# Editing a minibinder against a bacterial TIGR02391 family protein

Target, a bacterial TIGR02391 family protein: MRNVHPSLPPKVRKLFDDGHYAEATFEAFKYLDKLVSRHSGFKDSGYKLMMAALDGDQTGKPRIQLTPLNEVSEVDEQKGFRFVFAGSVWAIRNPRGHEHSVNDDIDTCLDHLGFISMLIRRLESAGYV

Starting binder: RLTLDELMKLLAERFKEIMKDNGFSLDDDDIDPSDMTKLMKELMKEYRKIFDEYYEEEEEEAQ

Here is the predicted structure of the unmutated complex.
């Protein structure tokens, strides 16, 4: 698991090692939910949390600010990150929260864990540890 | 060769393009879950493609 963020809970690695790939992915997204919830102050989870936390309020100032927001391209980038975070929850996390999740193989799980780790690293680079 | 931060920025730009190509705006508040899933599947294909092409992986040197 070469591109997996070290801050992910040990349960993620245990599930992966036991071959529970969909569950490992779901657990990694739970950590992402908690990270975003903690730093944004919103108590929500999942799609709603991500859309609210990375969206500009009335002042255009997001609770989780990933770009400086000084140029049009930076504003667009922030909006793009908003949908990347929210969309991944909807498309990847939510289906794997069902009892009859898709049968993930190891490569699919590694793609998901790498993607989630990338999101976590982006939050860290913006100061949200 | 890209850093992880540069890769993420590229993916955000690609997602913006994917959304526009499918008739969605970054200002849309209420995208249907099935549409969002479709858009994210396209993004994951881009992620995998970029990851395979731009990352140096010592274990895959022999491919």
């Amino acid at each position: 698991m070469r591109n997996v963020h070290p801050s992910l809970p040990p349960k993620v690695r245990k599930l992966f090692d036991d071959g529970h790939y969909a569950e490992a992915t779901f657990e990694a997204f739970k950590y992402l939910d908690k990270l975003v919830s903690r730093h944004s102050g919103f108590k929500d989870s999942g799609y709603k949390l991500m859309m609210a936390a990375l969206d500009g309020d009335q002042t255009g100032k997001p609770r989780i600010q990933l770009t400086p927001l000084n140029e049009v391209s930076e504003v667009d980038e922030q909006k793009g990150f908003r949908f990347v975070f929210a969309g991944s929850v909807w498309a990847i996390r939510n289906p794997r929260g069902h009892e009859h999740s898709v049968n993930d193989d190891i490569d699919t799980c590694l793609d998901h864990l790498g993607f989630i780790s990338m999101l976590i690293r982006r939050l860290e680079s913006a100061g949200y540890v | 060769r890209l850093t992880l931060d540069e890769l993420m920025k590229l993916l955000a730009e690609r997602f913006k393009e994917i959304m526009k190509d499918n008739g969605f705006s970054l200002d849309d508040d209420d995208i249907d879950p099935s549409d969002m899933t479709k858009l994210m599947k396209e993004l994951m294909k881009e992620y995998r493609k970029i990851f395979d092409e731009y990352y140096e992986e010592e274990e895959e040197e022999a491919q």

All structures and binding effects described here were computed, not measured.

## 1. L26F

The binder's loop residue Leu26 lay against the target's Asp76, Lys79 and Phe83. Introducing L26F increased predicted affinity, and this became the working design. Phe26 kept Lys79 and Phe83 and traded Asp76 for Gly80, while the binder's Ile31 lost Phe83. The ring probably covered more of the surface left open by the glycine.

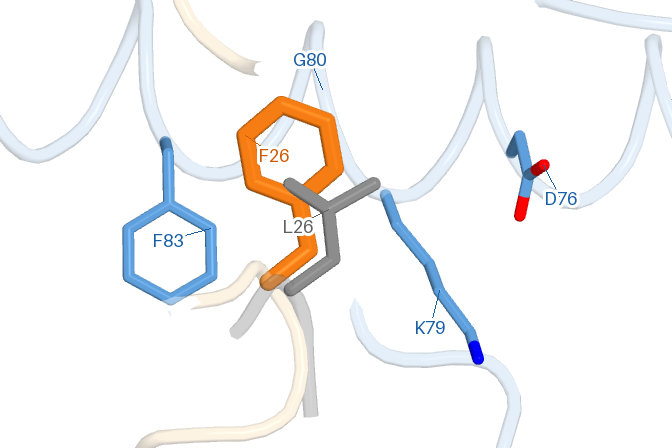
L26F near the target's Asp76, Lys79, Gly80 and Phe83, with the old side chain gray, the new one orange and target residues blue. Each close-up shows one of several predicted models, with close polar atoms joined by dashes; the text goes by what most predictions agree on, which may be fewer bonds.

## 2. D5Q/F15M/T37I

In the binder's first helix, Asp5 formed a salt bridge with the target's Arg122, and Phe15 touched Phe83 and Val84. Thr37, in the second helix, grazed the target's Ala91. With D5Q/F15M/T37I, modelled binding improved, and all three edits were carried forward. Gln5 hydrogen-bonded to the target's Ser125, Met15 kept the same partners, and Ile37 met Trp90 and Ala91. Added nonpolar contact may have helped, though no edit was tested alone.

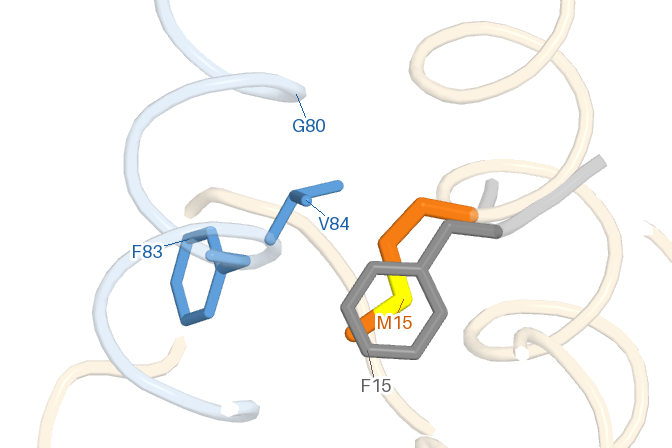
F15M beside the target's Gly80, Phe83 and Val84.

## 3. F51G

Phe51, in the binder's second helix, rested on the target's Asn3. The F51G variant was predicted to bind about as well as the working design and was not kept. Gly51 made no lasting contact, suggesting that the ring had contributed little.

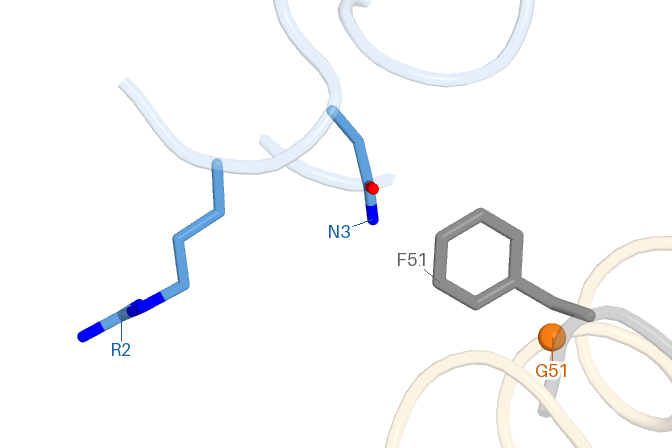
F51G near the target's Arg2 and Asn3.

## 4. P33Q

Pro33, at the start of the binder's second helix, touched the target's Trp90. The P33Q variant kept the computed binding strength of the working design and was set aside. Gln33 also reached Trp90, so that contact apparently did not require proline.

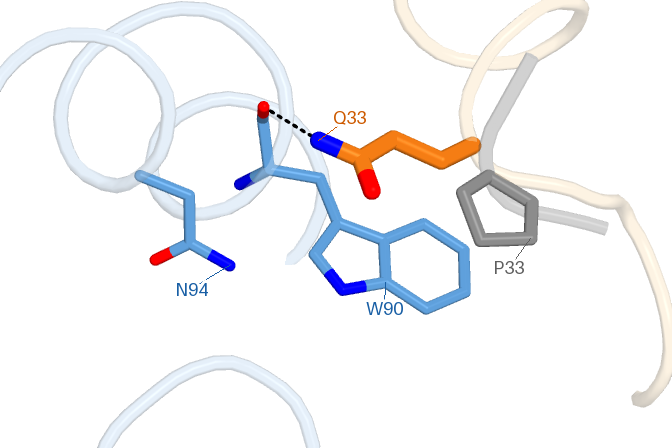
P33Q near the target's Trp90 and Asn94.

## 5. L7Y/M19K/E57I

The binder's Leu7 and Met19 touched the target's Met118 and Phe83, respectively; its Glu57 had no stable partner. Introducing L7Y/M19K/E57I sharply decreased predicted affinity, and the edits were dropped. Tyr7 and Lys19 kept the old partners, but the binder's Leu11 lost Met118. Crowding by tyrosine, or a charge beside Phe83, could have been responsible.

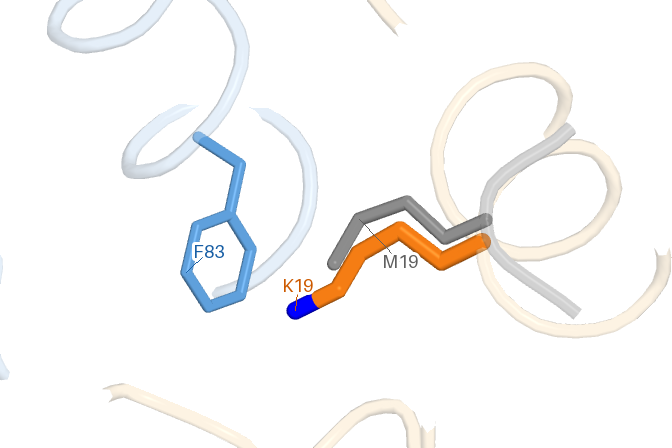
M19K beside the target's Phe83.

## 6. L43V/E57D/E60M

In the binder's second helix, Leu43 met the target's Val84, while Glu57 and Glu60 made no consistent contact. With L43V/E57D/E60M, modelled binding was essentially unchanged, and the working design stood. None of the new residues held the target, and the binder's Leu11 lost Met118. Shortening position 43 seemed tolerable in this combination.

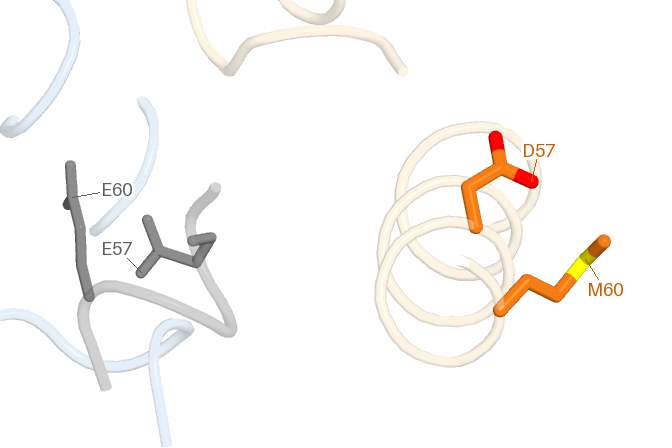
E57D and E60M, with the old binder laid onto the new pose and no target residue close enough to draw.

## 7. K9H

Lys9, in the binder's first helix, lay against the target's Glu77. The K9H variant's predicted binding was judged equivalent, and it was not adopted. His9 added a hydrogen bond to Glu77, while the binder's Gln5 lost its bond to Ser125. Such polar bonds compete with water and may have been worth little.

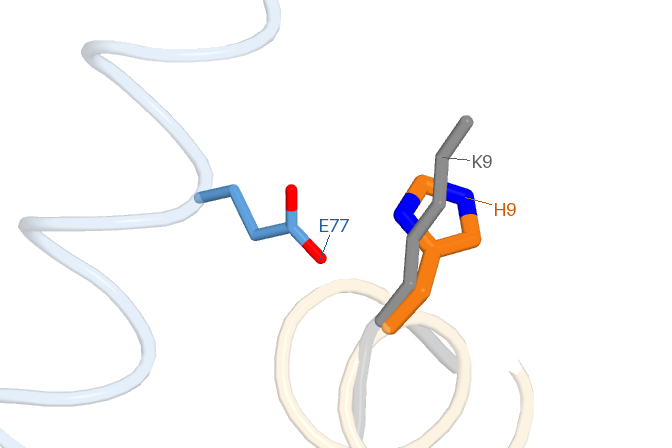
K9H beside the target's Glu77.

## 8. A12P/P33E/R48K

The binder's Ala12 sat against the target's Glu77, Gly80 and Phe81, Pro33 touched Trp90, and Arg48 paired with Asp111. The A12P/P33E/R48K variant matched the working design in computed strength and was not kept. Each new residue retained those partners, including the salt bridge, which may explain the tolerance. Proline usually strains a helix, but no net cost appeared.

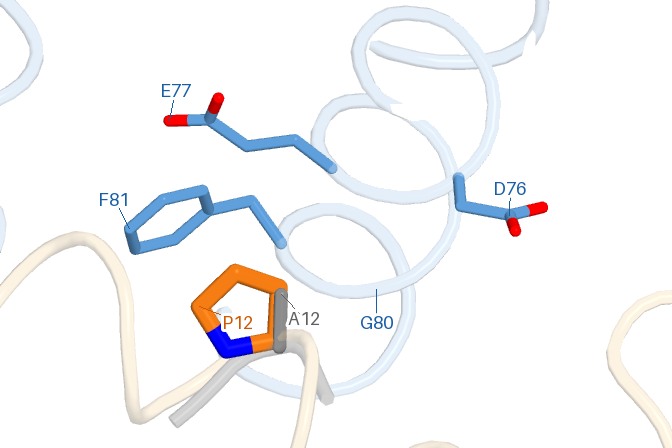
A12P near the target's Asp76, Glu77, Gly80 and Phe81.

## 9. Q5I/I31K/E57Q

In the working design, Gln5 hydrogen-bonded to the target's Ser125, loop residue Ile31 again touched the target's Phe83, and Glu57 had no partner. Introducing Q5I/I31K/E57Q greatly lowered predicted affinity, so it was discarded. Ile5 met the target's Arg122, Lys31 only brushed the target's Tyr47 and Trp90, and the binder's Ile37 lost Trp90. Replacing a nonpolar loop residue with a charge was a plausible cause, though not isolated.

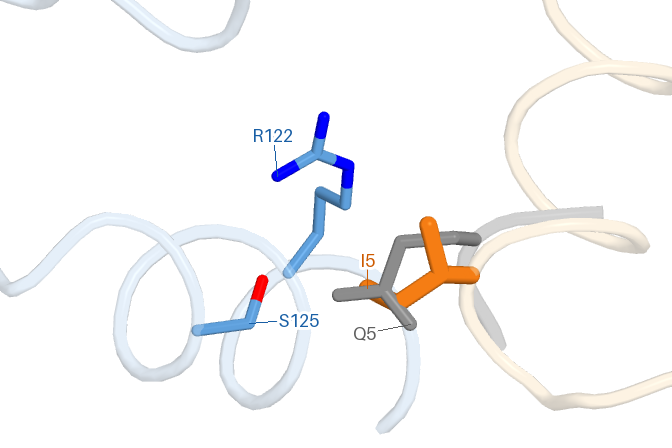
Q5I near the target's Arg122 and Ser125.

## 10. K9M/D32L/M40W

The binder's Lys9 touched the target's Glu77, Asp32 skimmed Trp90, and Met40 lay across Gly87, Ser88 and Ala91. With K9M/D32L/M40W, modelled binding was much weaker, and the edits were dropped. Met9 and Leu32 kept the old contacts, while Trp40 additionally reached the target's Ile92 and Phe115. Despite its wider reach, tryptophan may have been too bulky where the helices approached closely.

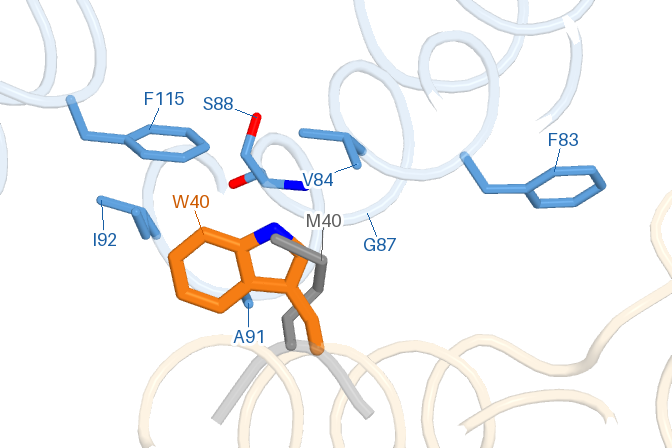
M40W among the target's Phe83, Val84, Gly87, Ser88, Ala91, Ile92 and Phe115.

## 11. K9Y/S25Y/F26H

The binder's Lys9 met the target's Glu77, Ser25 grazed Phe83, and Phe26 covered Lys79, Gly80 and Phe83. The K9Y/S25Y/F26H variant's predicted binding was judged far worse, and it was rejected. It could not be placed reliably on the target, so its contacts were unknown. A more polar ring at position 26 was one possible cause.

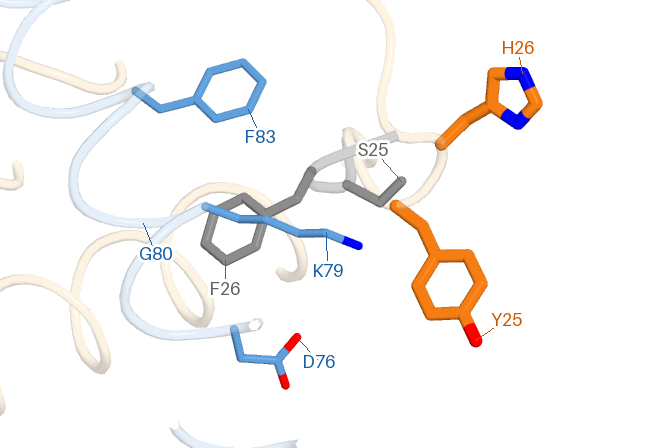
F26H and S25Y, laid onto the earlier design's pose, near the target's Asp76, Lys79, Gly80 and Phe83.

## 12. M8I/D29A/Y47M

The binder's Met8 nestled among the target's Phe81, Met118, Leu119 and Arg122, and Asp29 paired with Arg82. The binder's Tyr47 touched the target's Phe115 and Met118 and hydrogen-bonded to the Phe115 backbone. The M8I/D29A/Y47M variant lost computed binding strength and was not kept. Ile8 shifted from Met118 and Leu119 toward Glu77, Ala29 lost the salt bridge, and Met47 retained only nonpolar contact with Phe115. Any of these losses could have mattered.

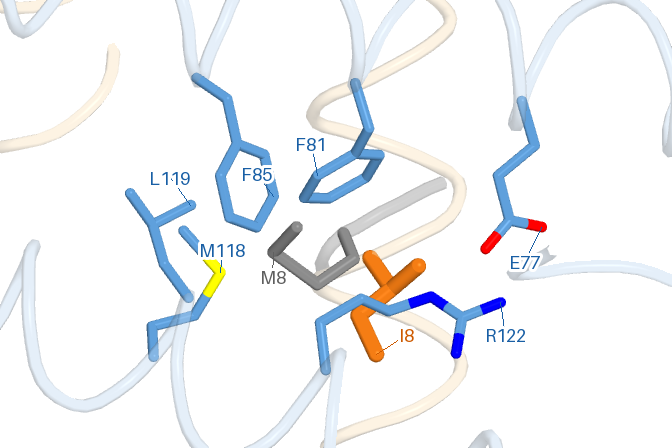
M8I near the target's Glu77, Phe81, Phe85, Met118, Leu119 and Arg122.

## 13. F26D

The binder's Phe26 rested on the target's Lys79, Gly80 and Phe83. Introducing F26D decreased predicted affinity, so phenylalanine stayed. Asp26 kept only Lys79 and brought a negative charge near the target's Asp76. Lost nonpolar cover and repulsion probably both hurt, consistent with the gain from L26F.

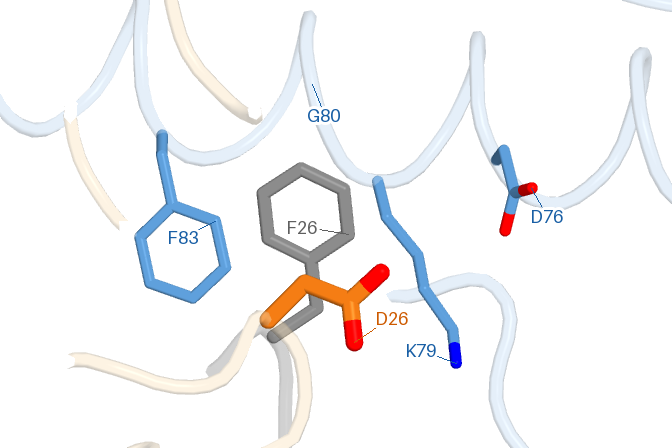
F26D near the target's Asp76, Lys79, Gly80 and Phe83.

## 14. D32P

The binder's loop residue Asp32 lightly touched the target's Trp90. With D32P, modelled binding was essentially unchanged, and the edit was left out. Pro32 had no steady partner, suggesting that this position offered little to the interface.

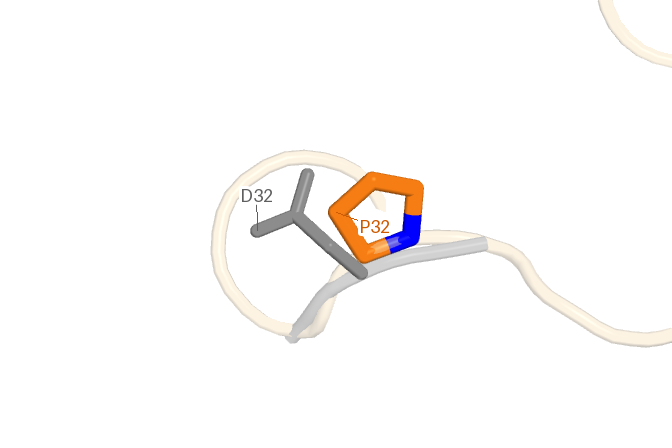
D32P, with no target residue close enough to draw.

## 15. D29E

Asp29, in the binder's loop, formed a salt bridge with the target's Arg82. The D29E variant's predicted binding was judged equivalent, and aspartate stayed. Glu29 preserved the bridge, although it came near the target's like-charged Asp55. Either acid appeared to serve.

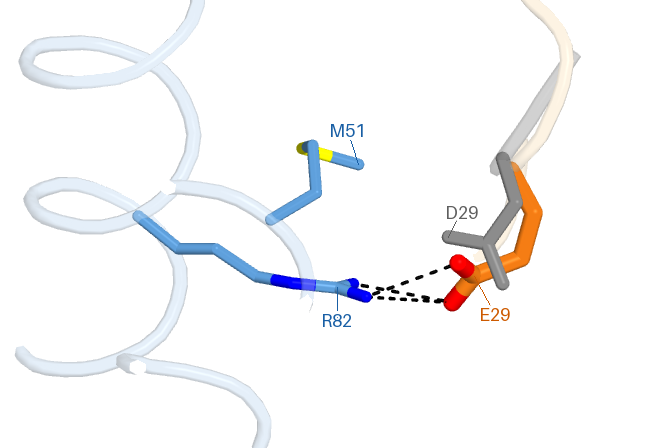
D29E near the target's Met51 and Arg82.

## 16. M19L/D28Y/M36Y

The binder's Met19 touched the target's Phe83, and Asp28 grazed it. The binder's Met36 lay among the target's Tyr47, Phe83, Gly87 and Trp90. The M19L/D28Y/M36Y variant lost computed strength against the working design and was dropped. Leu19 and Tyr28 kept the old contacts, while Tyr36 hydrogen-bonded to the target's Tyr47 but lost Phe83. The binder's Asp29 and Ile37 also lost Arg82 and Trp90, respectively, so the larger rings may have disturbed the local fit.

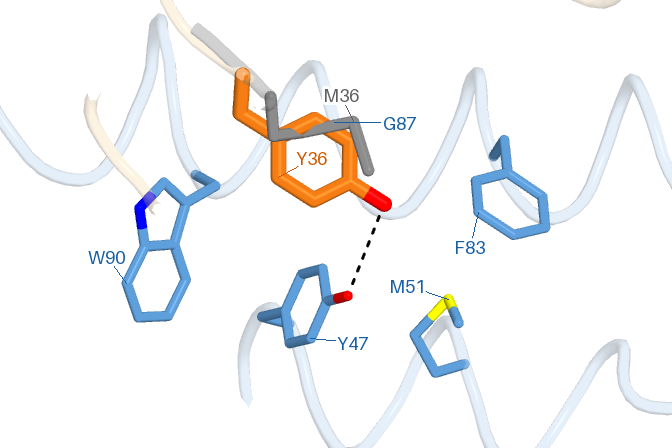
M36Y among the target's Tyr47, Met51, Phe83, Gly87 and Trp90.

## 17. I37L/R48H/E58M

In the binder's second helix, Ile37 touched the target's Trp90 and Ala91, Arg48 paired with Asp111, and Glu58 brushed Asn3. Introducing I37L/R48H/E58M left predicted affinity about the same, and the working design stood. Leu37 kept only Ala91, His48 touched Asp111 without a salt bridge, and Met58 still brushed Asn3. The binder's Met36 also lost Phe83. These contacts seemed dispensable here, or were offset by its Phe51 reaching the target's Met118.

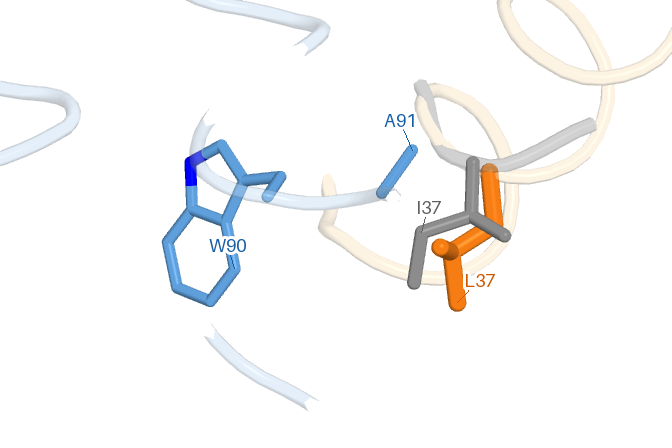
I37L beside the target's Trp90 and Ala91.

## 18. K9Y/L11Y/M36I

The binder's Lys9 touched the target's Glu77, Leu11 met Met118, and Met36 reached the target's Tyr47, Phe83, Gly87 and Trp90. With K9Y/L11Y/M36I, modelled binding weakened, and the edits were discarded. Tyr9 kept Glu77, Tyr11 added Phe115, and Ile36 lost Phe83. That loss echoed step 16, but it had been tolerated in step 17, so the contacts did not settle the cause.

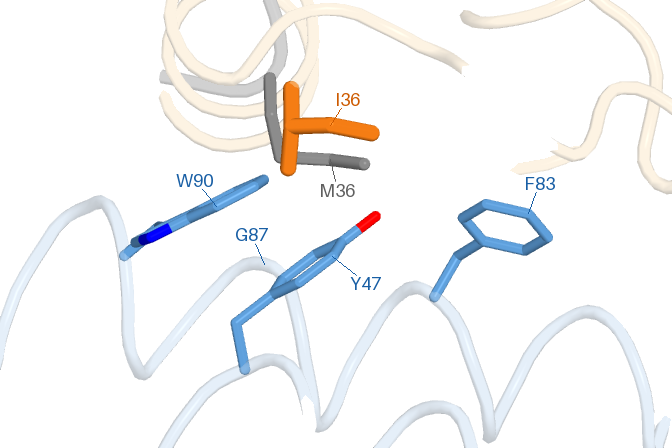
M36I among the target's Tyr47, Phe83, Gly87 and Trp90.

## 19. L7A/K9R/P33K

The binder's Leu7, Lys9 and Pro33 touched the target's Met118, Glu77 and Trp90, respectively. The L7A/K9R/P33K variant's predicted binding was judged better, and it became the working design. Ala7 left the target, Arg9 only skimmed Ser73 and Glu77, and Lys33 kept Trp90. The binder's Lys16 and Phe26 gained contact with the target's Asp76, and the binder's Tyr47 added a hydrogen bond to the Gly114 backbone. These gains had also appeared in unimproved variants, so they did not clearly explain the result.

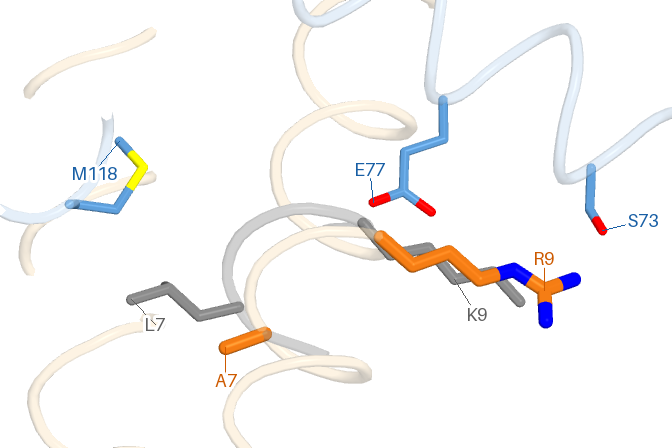
K9R and L7A near the target's Ser73, Glu77 and Met118.

## What this target wants from a binder

The best design carried D5Q/L7A/K9R/F15M/L26F/P33K/T37I. It was predicted to bind far better than the starting binder, with a confidently modelled interface.

Final binder: RLTLQEAMRLLAERMKEIMKDNGFSFDDDDIDKSDMIKLMKELMKEYRKIFDEYYEEEEEEAQ

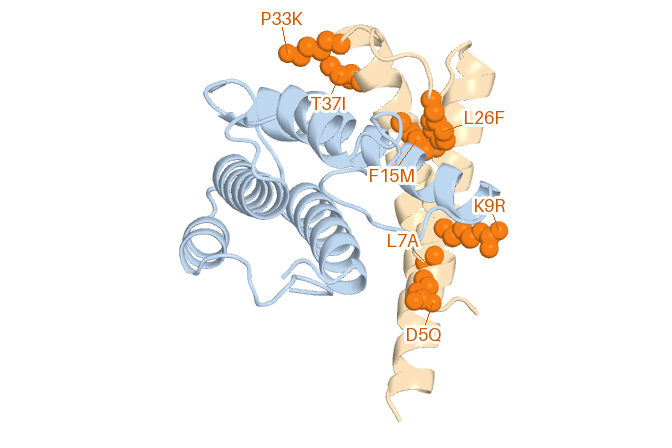
The final complex, with the target pale blue, the binder pale orange and side chains that differ from the start as orange spheres.

The predictions favored nonpolar cover around the target's Phe83 and Val84, supplied by the binder's Met15, Met19, Phe26, Met36 and Leu43. Position 26 gave the clearest evidence: phenylalanine outperformed leucine and aspartate in single edits. Flexible Met40 suited the target's small Gly87, Ser88 and Ala91, with the binder's Ile37 alongside.

Around the target's Phe81, Phe115 and Met118, the favored design used Met8, Leu11, a small Ala12, Met44 and Tyr47, whose hydroxyl could also bond to the target's backbone. Its Lys16, Asp29 and Arg48 paired with the target's Asp76, Arg82 and Asp111, although the last bridge appeared optional. Binder positions 32, 33 and 51 tolerated single substitutions.

The predictions disfavored an acid at binder position 26. More tentatively, because these came in combined edits, they disfavored lysine at 19 or 31, bulky rings at 7, 11 or 40, and replacing Met36. Extra contacts or hydrogen bonds alone did not reliably improve predicted binding.